Target, bacterioferritin: MPEPFFVYFNRKLRLREESGPGEISGDIEGVTIMKGNDRVIATLNSLLADELTAISQYIVHSEMCDNWGYGKLHGKNEKRAIDEMKHAERLIGRIIFLEGTPIVNKLNQINIGATVEIQFRDDAQAEVGAIKAYNDAIRVAVEVGDNGSRELMESILKDEEEHLDWLEAQQDQIKQMGIQNYLVEQVD

Starting nanobody: QVQLQESGGGLVQAGSSLRLACAATGSIAGAFAVGWYRQAPGKQRGMVAIIIIFDKTVYADSVKGRFTISRDNAKNTVYLQMNSLKPEDTATYYCHALNIWANGGTFSRPSYWGQGTQVTVSS

Predicted structure:
Amino acid sequence: MPEPFFVYFNRKLRLREESGPGEISGDIEGVTIMKGNDRVIATLNSLLADELTAISQYIVHSEMCDNWGYGKLHGKNEKRAIDEMKHAERLIGRIIFLEGTPIVNKLNQINIGATVEIQFRDDAQAEVGAIKAYNDAIRVAVEVGDNGSRELMESILKDEEEHLDWLEAQQDQIKQMGIQNYLVEQVD
Amino acid sequence: QVQLQESGGGLVQAGSSLRLACAATGSIAGAFAVGWYRQAPGKQRGMVAIIIIFDKTVYADSVKGRFTISRDNAKNTVYLQMNSLKPEDTATYYCHALNIWANGGTFSRPSYWGQGTQVTVSS
């Protein structure tokens, strides 16, 4: 059954709460749950806030491009927003596995660009920030010896680098051909 | 399914205030984003102010400090308080709602627009 985005994530929290953290270790149908390092859990929650922020920013930019008739940009921005939704889901799952409490209601600064050029600037800045945050988080996971979190973070870092690469390519194309010529090619 | 109806537009003098209302037929308490866009003749529809999940608000630079978005979940209504109106605020103002639905692990993103209300600010 379809449900609102944050209801979906809150339902995952309720399943964890109903199981009880202290009752889970070794007792729930052969499933082992690990008590994680508090620094890694805090770091995962910081990344989660960034992901929720990115979802919001990219989906609004996608809707604005759709309204303007730039179907190709609408599709690309929507795909990028969906990637960030999947990142958030994976982070929440990791936090729950580590017996942490996901913080699903914290957002950071959201920047909405009034034009396509400003949207690309704002989104590229968000991706640069995400890449820095994931590199810093990987350092924490390595220091603690949490390879499961390290591998998750490295996987997401690759996606963020691909997002930035695409955004920079768009900015380069605008620089080379001009915004009007660029936008003509974005009509679908 | 959500239907949106704007009201509160009109013709006013520069420096005046107006309050727009957007009444929804479906609940907007769980909407991912809800808010106001505007379109002046010959221009593209641009964001004015939106409320995103967890009551995070975002404003266009041109209205920051003058406009305030709010909502009343009990009345299922979103408001735009517009103070210190300028002739460049003249536009058709549209209410917009965006949901994000999860269904098994796929996400759908329906969006809804109102029919618009005219705001005209004379100098």

The site spans the target's N-terminal segment (M1 to Y8), helical surfaces from I55 to E89, and a loop from V104 to I112. The nanobody's CDR1 and CDR3 meet the N-terminal segment and helices, CDR2 reaches the loop, and the framework rests near the target's N67 and W68. Numbering is sequential along each chain, with no antibody scheme.

Every structure and outcome here is computed, and none comes from measurement. Mutations always refer to the nanobody, and each mutant is built on the current lead, initially the starting design.

## Mutant 1

What do H96→R, F107→M and R109→S do to CDR3?

Prediction: The mutant scores far below the starting design. R96 gains salt bridges to the target's E63 and D66, and M107 keeps the old ring's partners. But S109 trades a salt bridge to the target's E78 for a hydrogen bond and leaves I59 and I82, which may outweigh the gains.

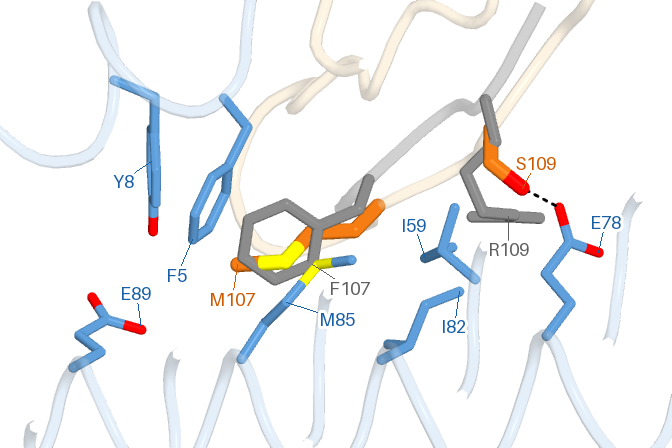
F107→M and R109→S near the target's F5, E78 and M85, with old side chains gray, new ones orange and target residues blue. The close-ups each come from a single predicted structure, whose polar contacts are dashed; some don't hold up in repeat predictions, and the text doesn't count them.

## Mutant 2

How does G30→P fare with F54→H and F107→D?

Prediction: It scores far below the current lead. The pose changes, and H54 hydrogen-bonds to the target's E89, away from the loop F54 touched. P30 and D107 find no stable partners. Aspartate probably suits the greasy patch at the target's F5 and M85 poorly.

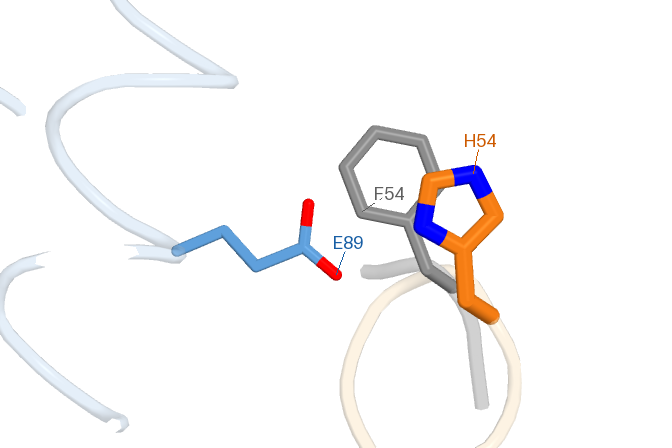
F54→H near the target's E89, with the old binder laid onto the new pose.

## Mutant 3

What follows from G30→Y, V58→A and F107→N?

Prediction: The score falls far below the lead's. Y30 reaches the target's M1 and P4, but A58 lets go of its I110 and N107 abandons its F5, Y8 and M85. Lost hydrophobic packing is a plausible cause.

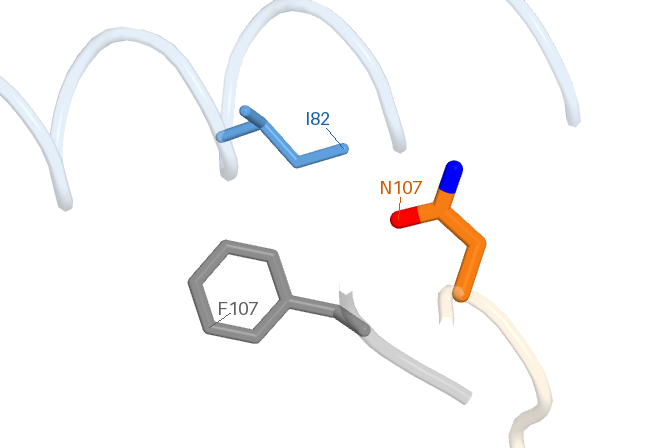
F107→N near the target's I82, with the old binder laid onto the new pose.

## Mutant 4

Where do I100→L, G105→T and R109→L leave the design?

Prediction: It scores below the lead. L100 keeps the backbone hydrogen bond to the target's F5 but loses I59, and T105, like the glycine, only grazes the surface. L109 still touches the target's E78 but has no charge to pair with it.

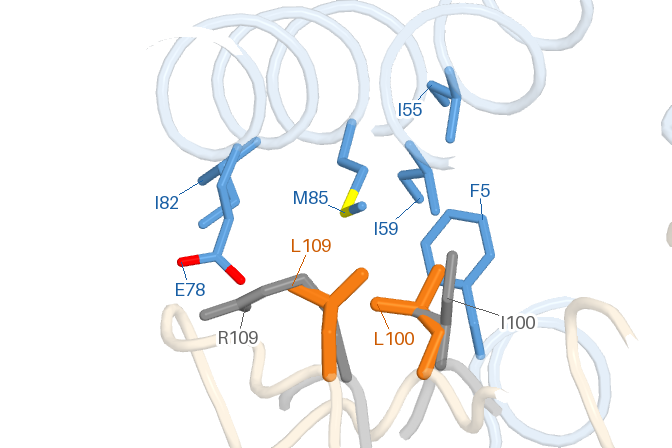
I100→L and R109→L among the target's F5, I59, E78 and M85.

## Mutant 5

What happens with F54→L and V58→N in CDR2?

Prediction: This mutant scores above the lead and replaces it, carrying both mutations forward. L54 gives up the target's F6 and V104, keeps N105 and L107, and adds K106. Where valine packed against the target's I110, N58 hydrogen-bonds to its backbone while still touching I112. An amide suits exposed loop backbone, though either mutation could be responsible.

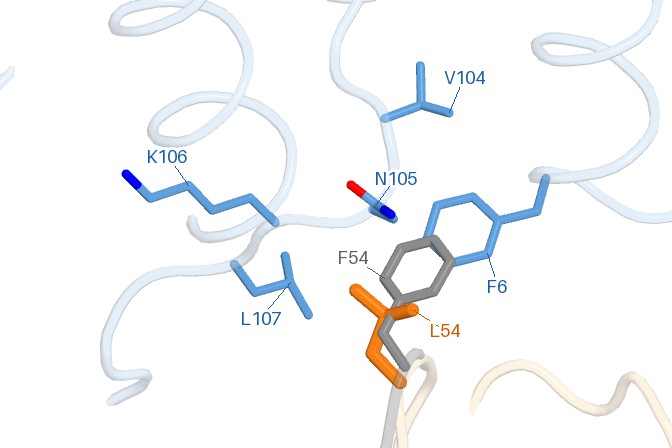
F54→L beside the target's F6 and V104 to L107.

## Mutant 6

How do G30→N and A102→V compare?

Prediction: The pair scores below the current lead. N30 settles against the target's P4, and V102 adds its F5 while keeping Y8 and the backbone bond to E3. The nanobody's R109 loses the target's I82, but the contacts offer no clear explanation.

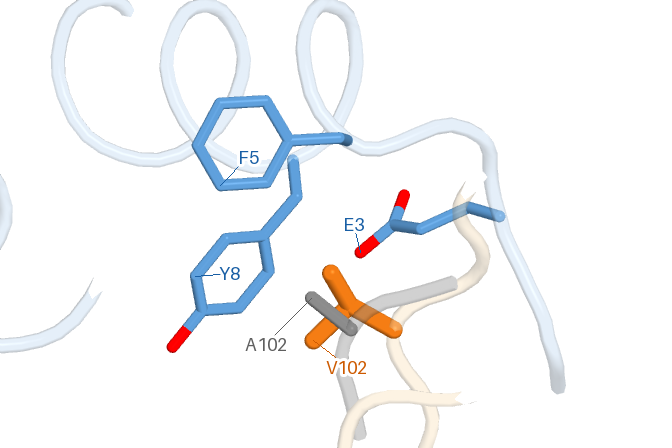
A102→V near the target's E3, F5 and Y8.

## Mutant 7

What comes of L54→A, N58→V and S108→G?

Prediction: Together they score below the lead. A54 retains only the target's N105, V58 gives up the backbone hydrogen bond to its I110, and position 108 makes no lasting contact either way. A looser hold on the loop is the likely cost.

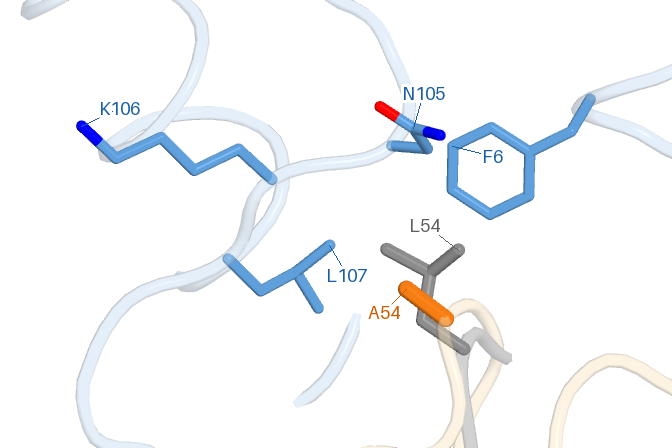
L54→A beside the target's F6 and N105 to L107.

## Mutant 8

What is the effect of F32→L with N103→T?

Prediction: The design scores far below the lead. L32 keeps the target's S56 and I59 but misses F5 and I55, suggesting that leucine fills less of the space between N-terminus and helix. T103 only brushes the target's P2, where asparagine packed.

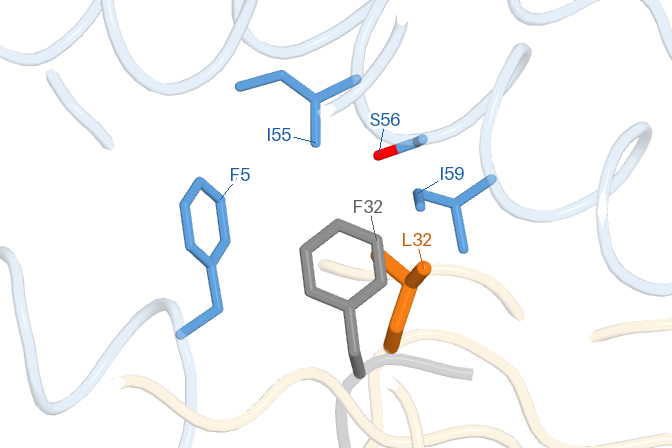
F32→L among the target's F5, I55, S56 and I59.

## Mutant 9

How does the nanobody respond to K56→A and N103→G?

Prediction: It scores far below the lead. A56 scarcely reaches the target's L107, where the lysine rested, and G103 loses its P2. The pose shifts, pulling the nanobody's F32 off the helix, so these side chains may help position the whole binder.

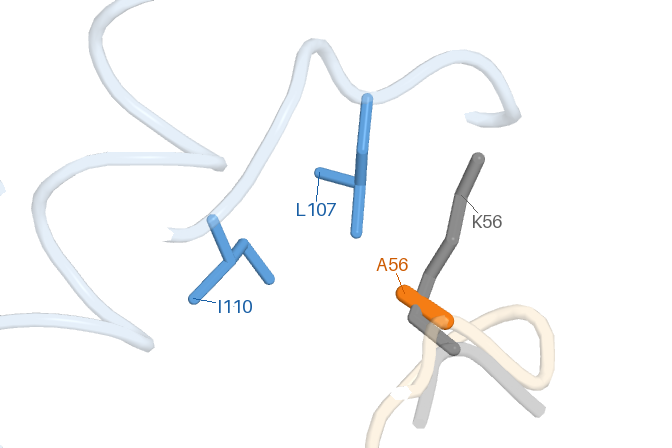
K56→A near the target's L107 and I110.

## Mutant 10

What about I50→A with A102→L?

Prediction: This pair scores far below the lead. A50 no longer covers the target's V60. L102 adds the target's F5 and M85, but the nanobody's I100 loses M85 and its L98 loses I59. The bigger residue may be displacing its neighbours.

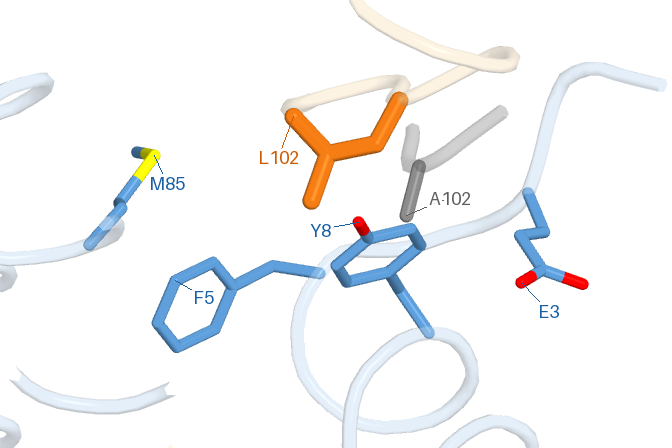
A102→L near the target's E3, F5, Y8 and M85.

## Mutant 11

How do I52→L, K56→Y and G105→L play out?

Prediction: The mutant scores below the lead. L52 touches the target's I110 as isoleucine did, Y56 adds I110 and a hydrogen bond to the L107 backbone, and L105 merely skims the surface. Small losses elsewhere, including the nanobody's F32 leaving the target's I55, may offset these gains.

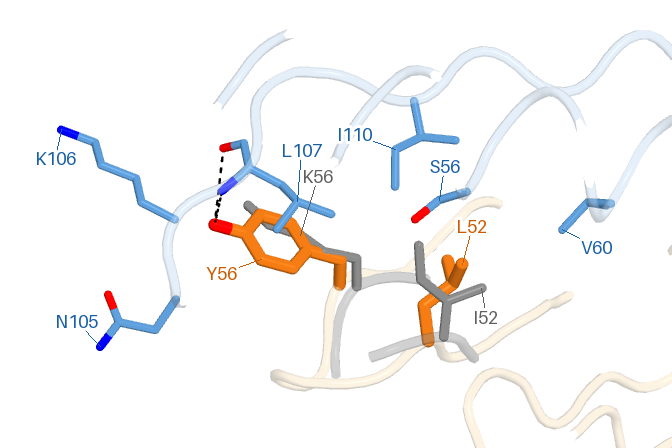
I52→L and K56→Y near the target's V60, L107 and I110.

## Mutant 12

What if F32→S joins F107→L?

Prediction: The result scores far below the lead. S32 loses its hold on the target, and L107 lies against the target's I82 and M85 without reaching F5. Both rings had touched that F5, and leaving it less covered probably hurts.

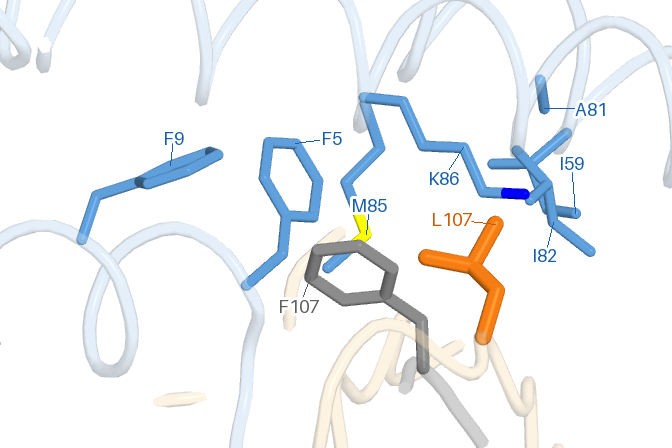
F107→L near the target's F5, I82 and M85.

## Mutant 13

How do the charges of L54→R and K56→E fare?

Prediction: They score far below the lead. No reliable pose emerges, so the new contacts are unknown. Both old residues lay against the target's L107, which may favor nonpolar atoms nearby.

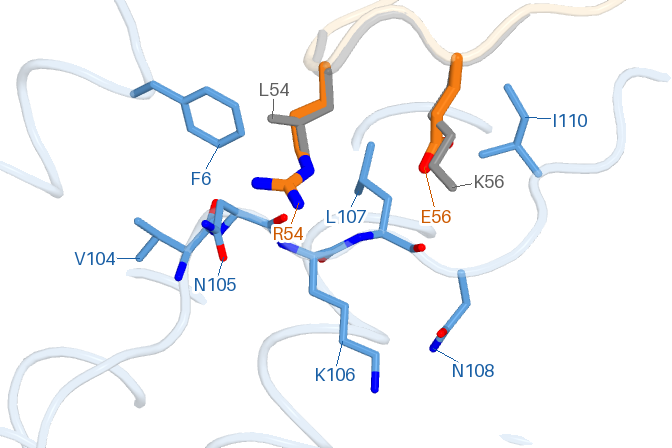
L54→R and K56→E laid onto the earlier design's pose, near the target's N105, K106 and L107.

## Mutant 14

What do F32→D and F107→A produce?

Prediction: The mutant scores below the lead. Neither new residue holds a contact, and the pose shifts, with the nanobody's W101 finding the target's F9 and L52. That repacking might explain why the drop is smaller than in mutant 12.

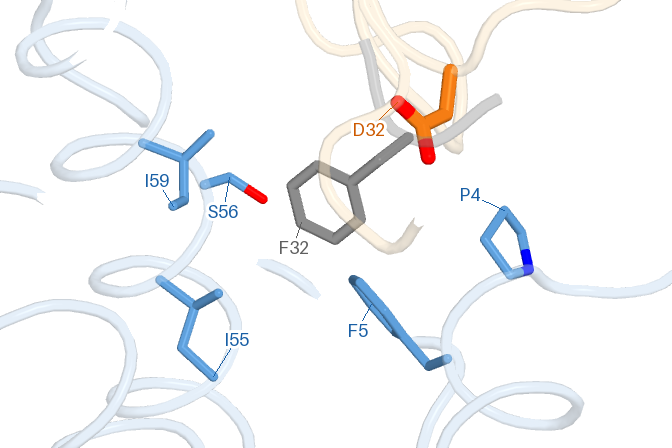
F32→D near the target's F5, I55, S56 and I59.

## Mutant 15

How does L54→F combine with I100→V and N103→S?

Prediction: The combination scores below the lead. F54 regains the target's F6 and drops K106, V100 exchanges its M85 for I59, and S103 stays on its P2. These modest swaps reveal no obvious cause.

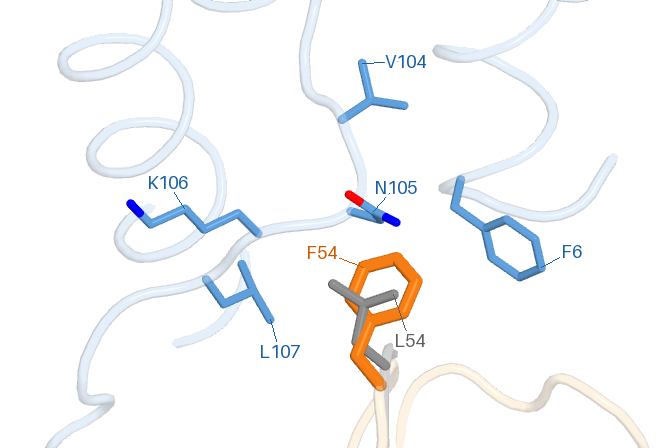
L54→F beside the target's F6, N105 and L107.

## Mutant 16

What results from I53→P, L98→Y and A102→Q?

Prediction: The trio scores far below the lead. The complex cannot be placed with confidence. Proline could distort CDR2 where isoleucine met the target's F6 and L107, or tyrosine could crowd its I59 and E63, but both are guesses.

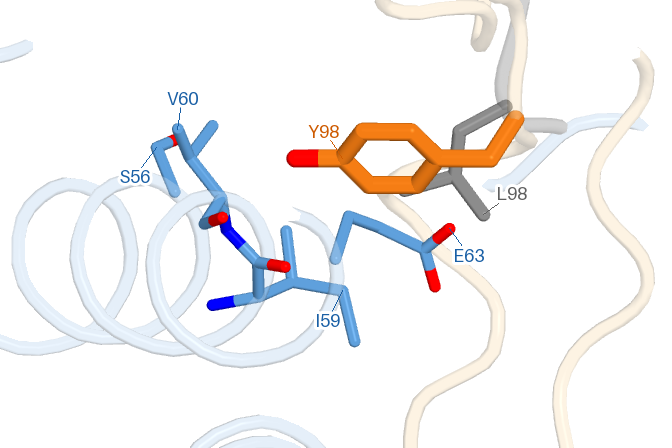
L98→Y laid onto the earlier design's pose, near the target's I59 and E63.

## Mutant 17

What does L54→F do alongside H96→W?

Prediction: This version scores far below the lead. F54 touches the target's V104 and N105 but leaves K106 and L107. W96 lies against the target's E63 without histidine's hydrogen bond, and the nanobody's R45 loses its bonds to the target's N67. Tryptophan may be too bulky here.

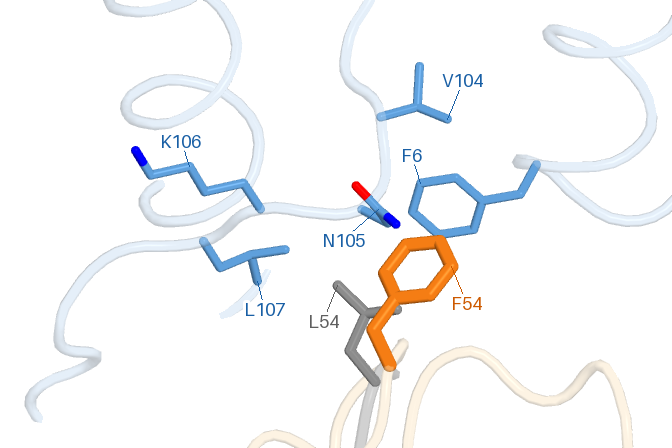
L54→F beside the target's V104, N105 and L107.

## Mutant 18

Where do I52→W, L54→F and A102→V land?

Prediction: They score above the current lead, and all are kept. Isoleucine 52 touched only the target's I110, whereas W52 also covers S56, V60 and L107, bridging helix and loop. F54 meets the target's F6 and N105, and V102 adds its F5. Since L54→F and A102→V both appeared in lower-scoring mutants, the broad tryptophan ring is the likeliest contributor, though it is never tested alone.

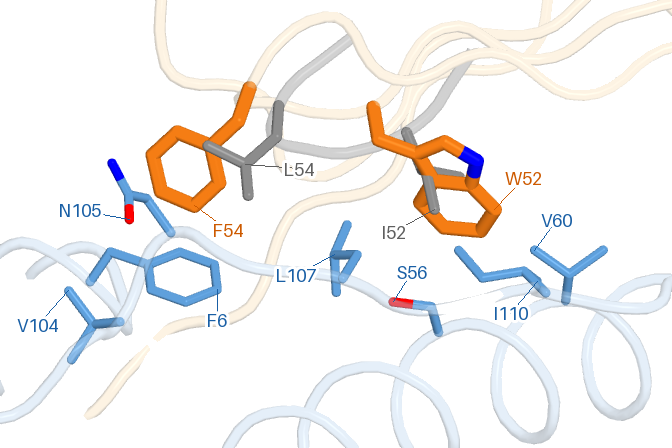
I52→W and L54→F among the target's F6, S56, V60, L107 and I110.

## The resulting design

Mutant 18 is the best overall and scores far above the start, with a confidently predicted interface. It carries I52→W, V58→N and A102→V, with position 54 back to phenylalanine.

Final sequence: QVQLQESGGGLVQAGSSLRLACAATGSIAGAFAVGWYRQAPGKQRGMVAIIWIFDKTNYADSVKGRFTISRDNAKNTVYLQMNSLKPEDTATYYCHALNIWVNGGTFSRPSYWGQGTQVTVSS

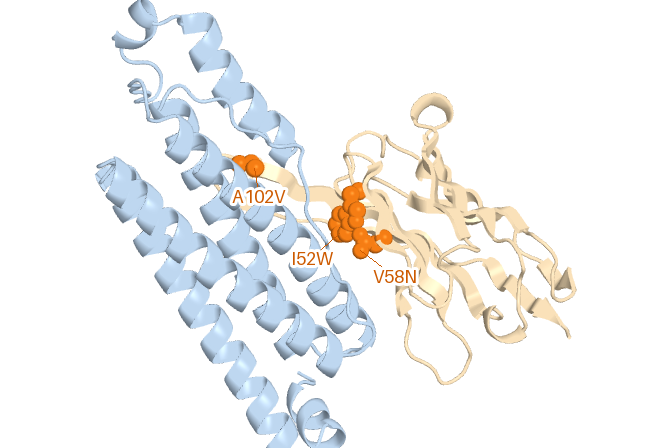
The final complex, with the target pale blue, the nanobody pale orange and side chains that differ from the start as orange spheres.

## What this target wants

Most mutations come in groups, so preferences at single positions are inferences. The predictions favor broad hydrophobic cover of the target's F5, F6, I55, I59 and M85, supplied by the nanobody's F32, F107, L98 and I100. Its I100 and V102 also pair backbone to backbone with the target's F5 and E3, while N103 rests on P2.

In CDR2, they favor I50 over the target's V60, a large aromatic at 52 spanning helix and loop, leucine or phenylalanine at 54, lysine at 56 against the target's L107, and asparagine at 58 for its I110 backbone. Near the target's acidic E63 and E78, they favor the nanobody's polar H96 and S111 and its positively charged R109.

The predictions argue against replacing the nanobody's F32 or F107 with smaller or polar residues, trimming its I50 or K56, removing the charge at 109, or introducing L54→R with K56→E. Extra contacts alone are not enough, as several mutants gain them and still score below the lead.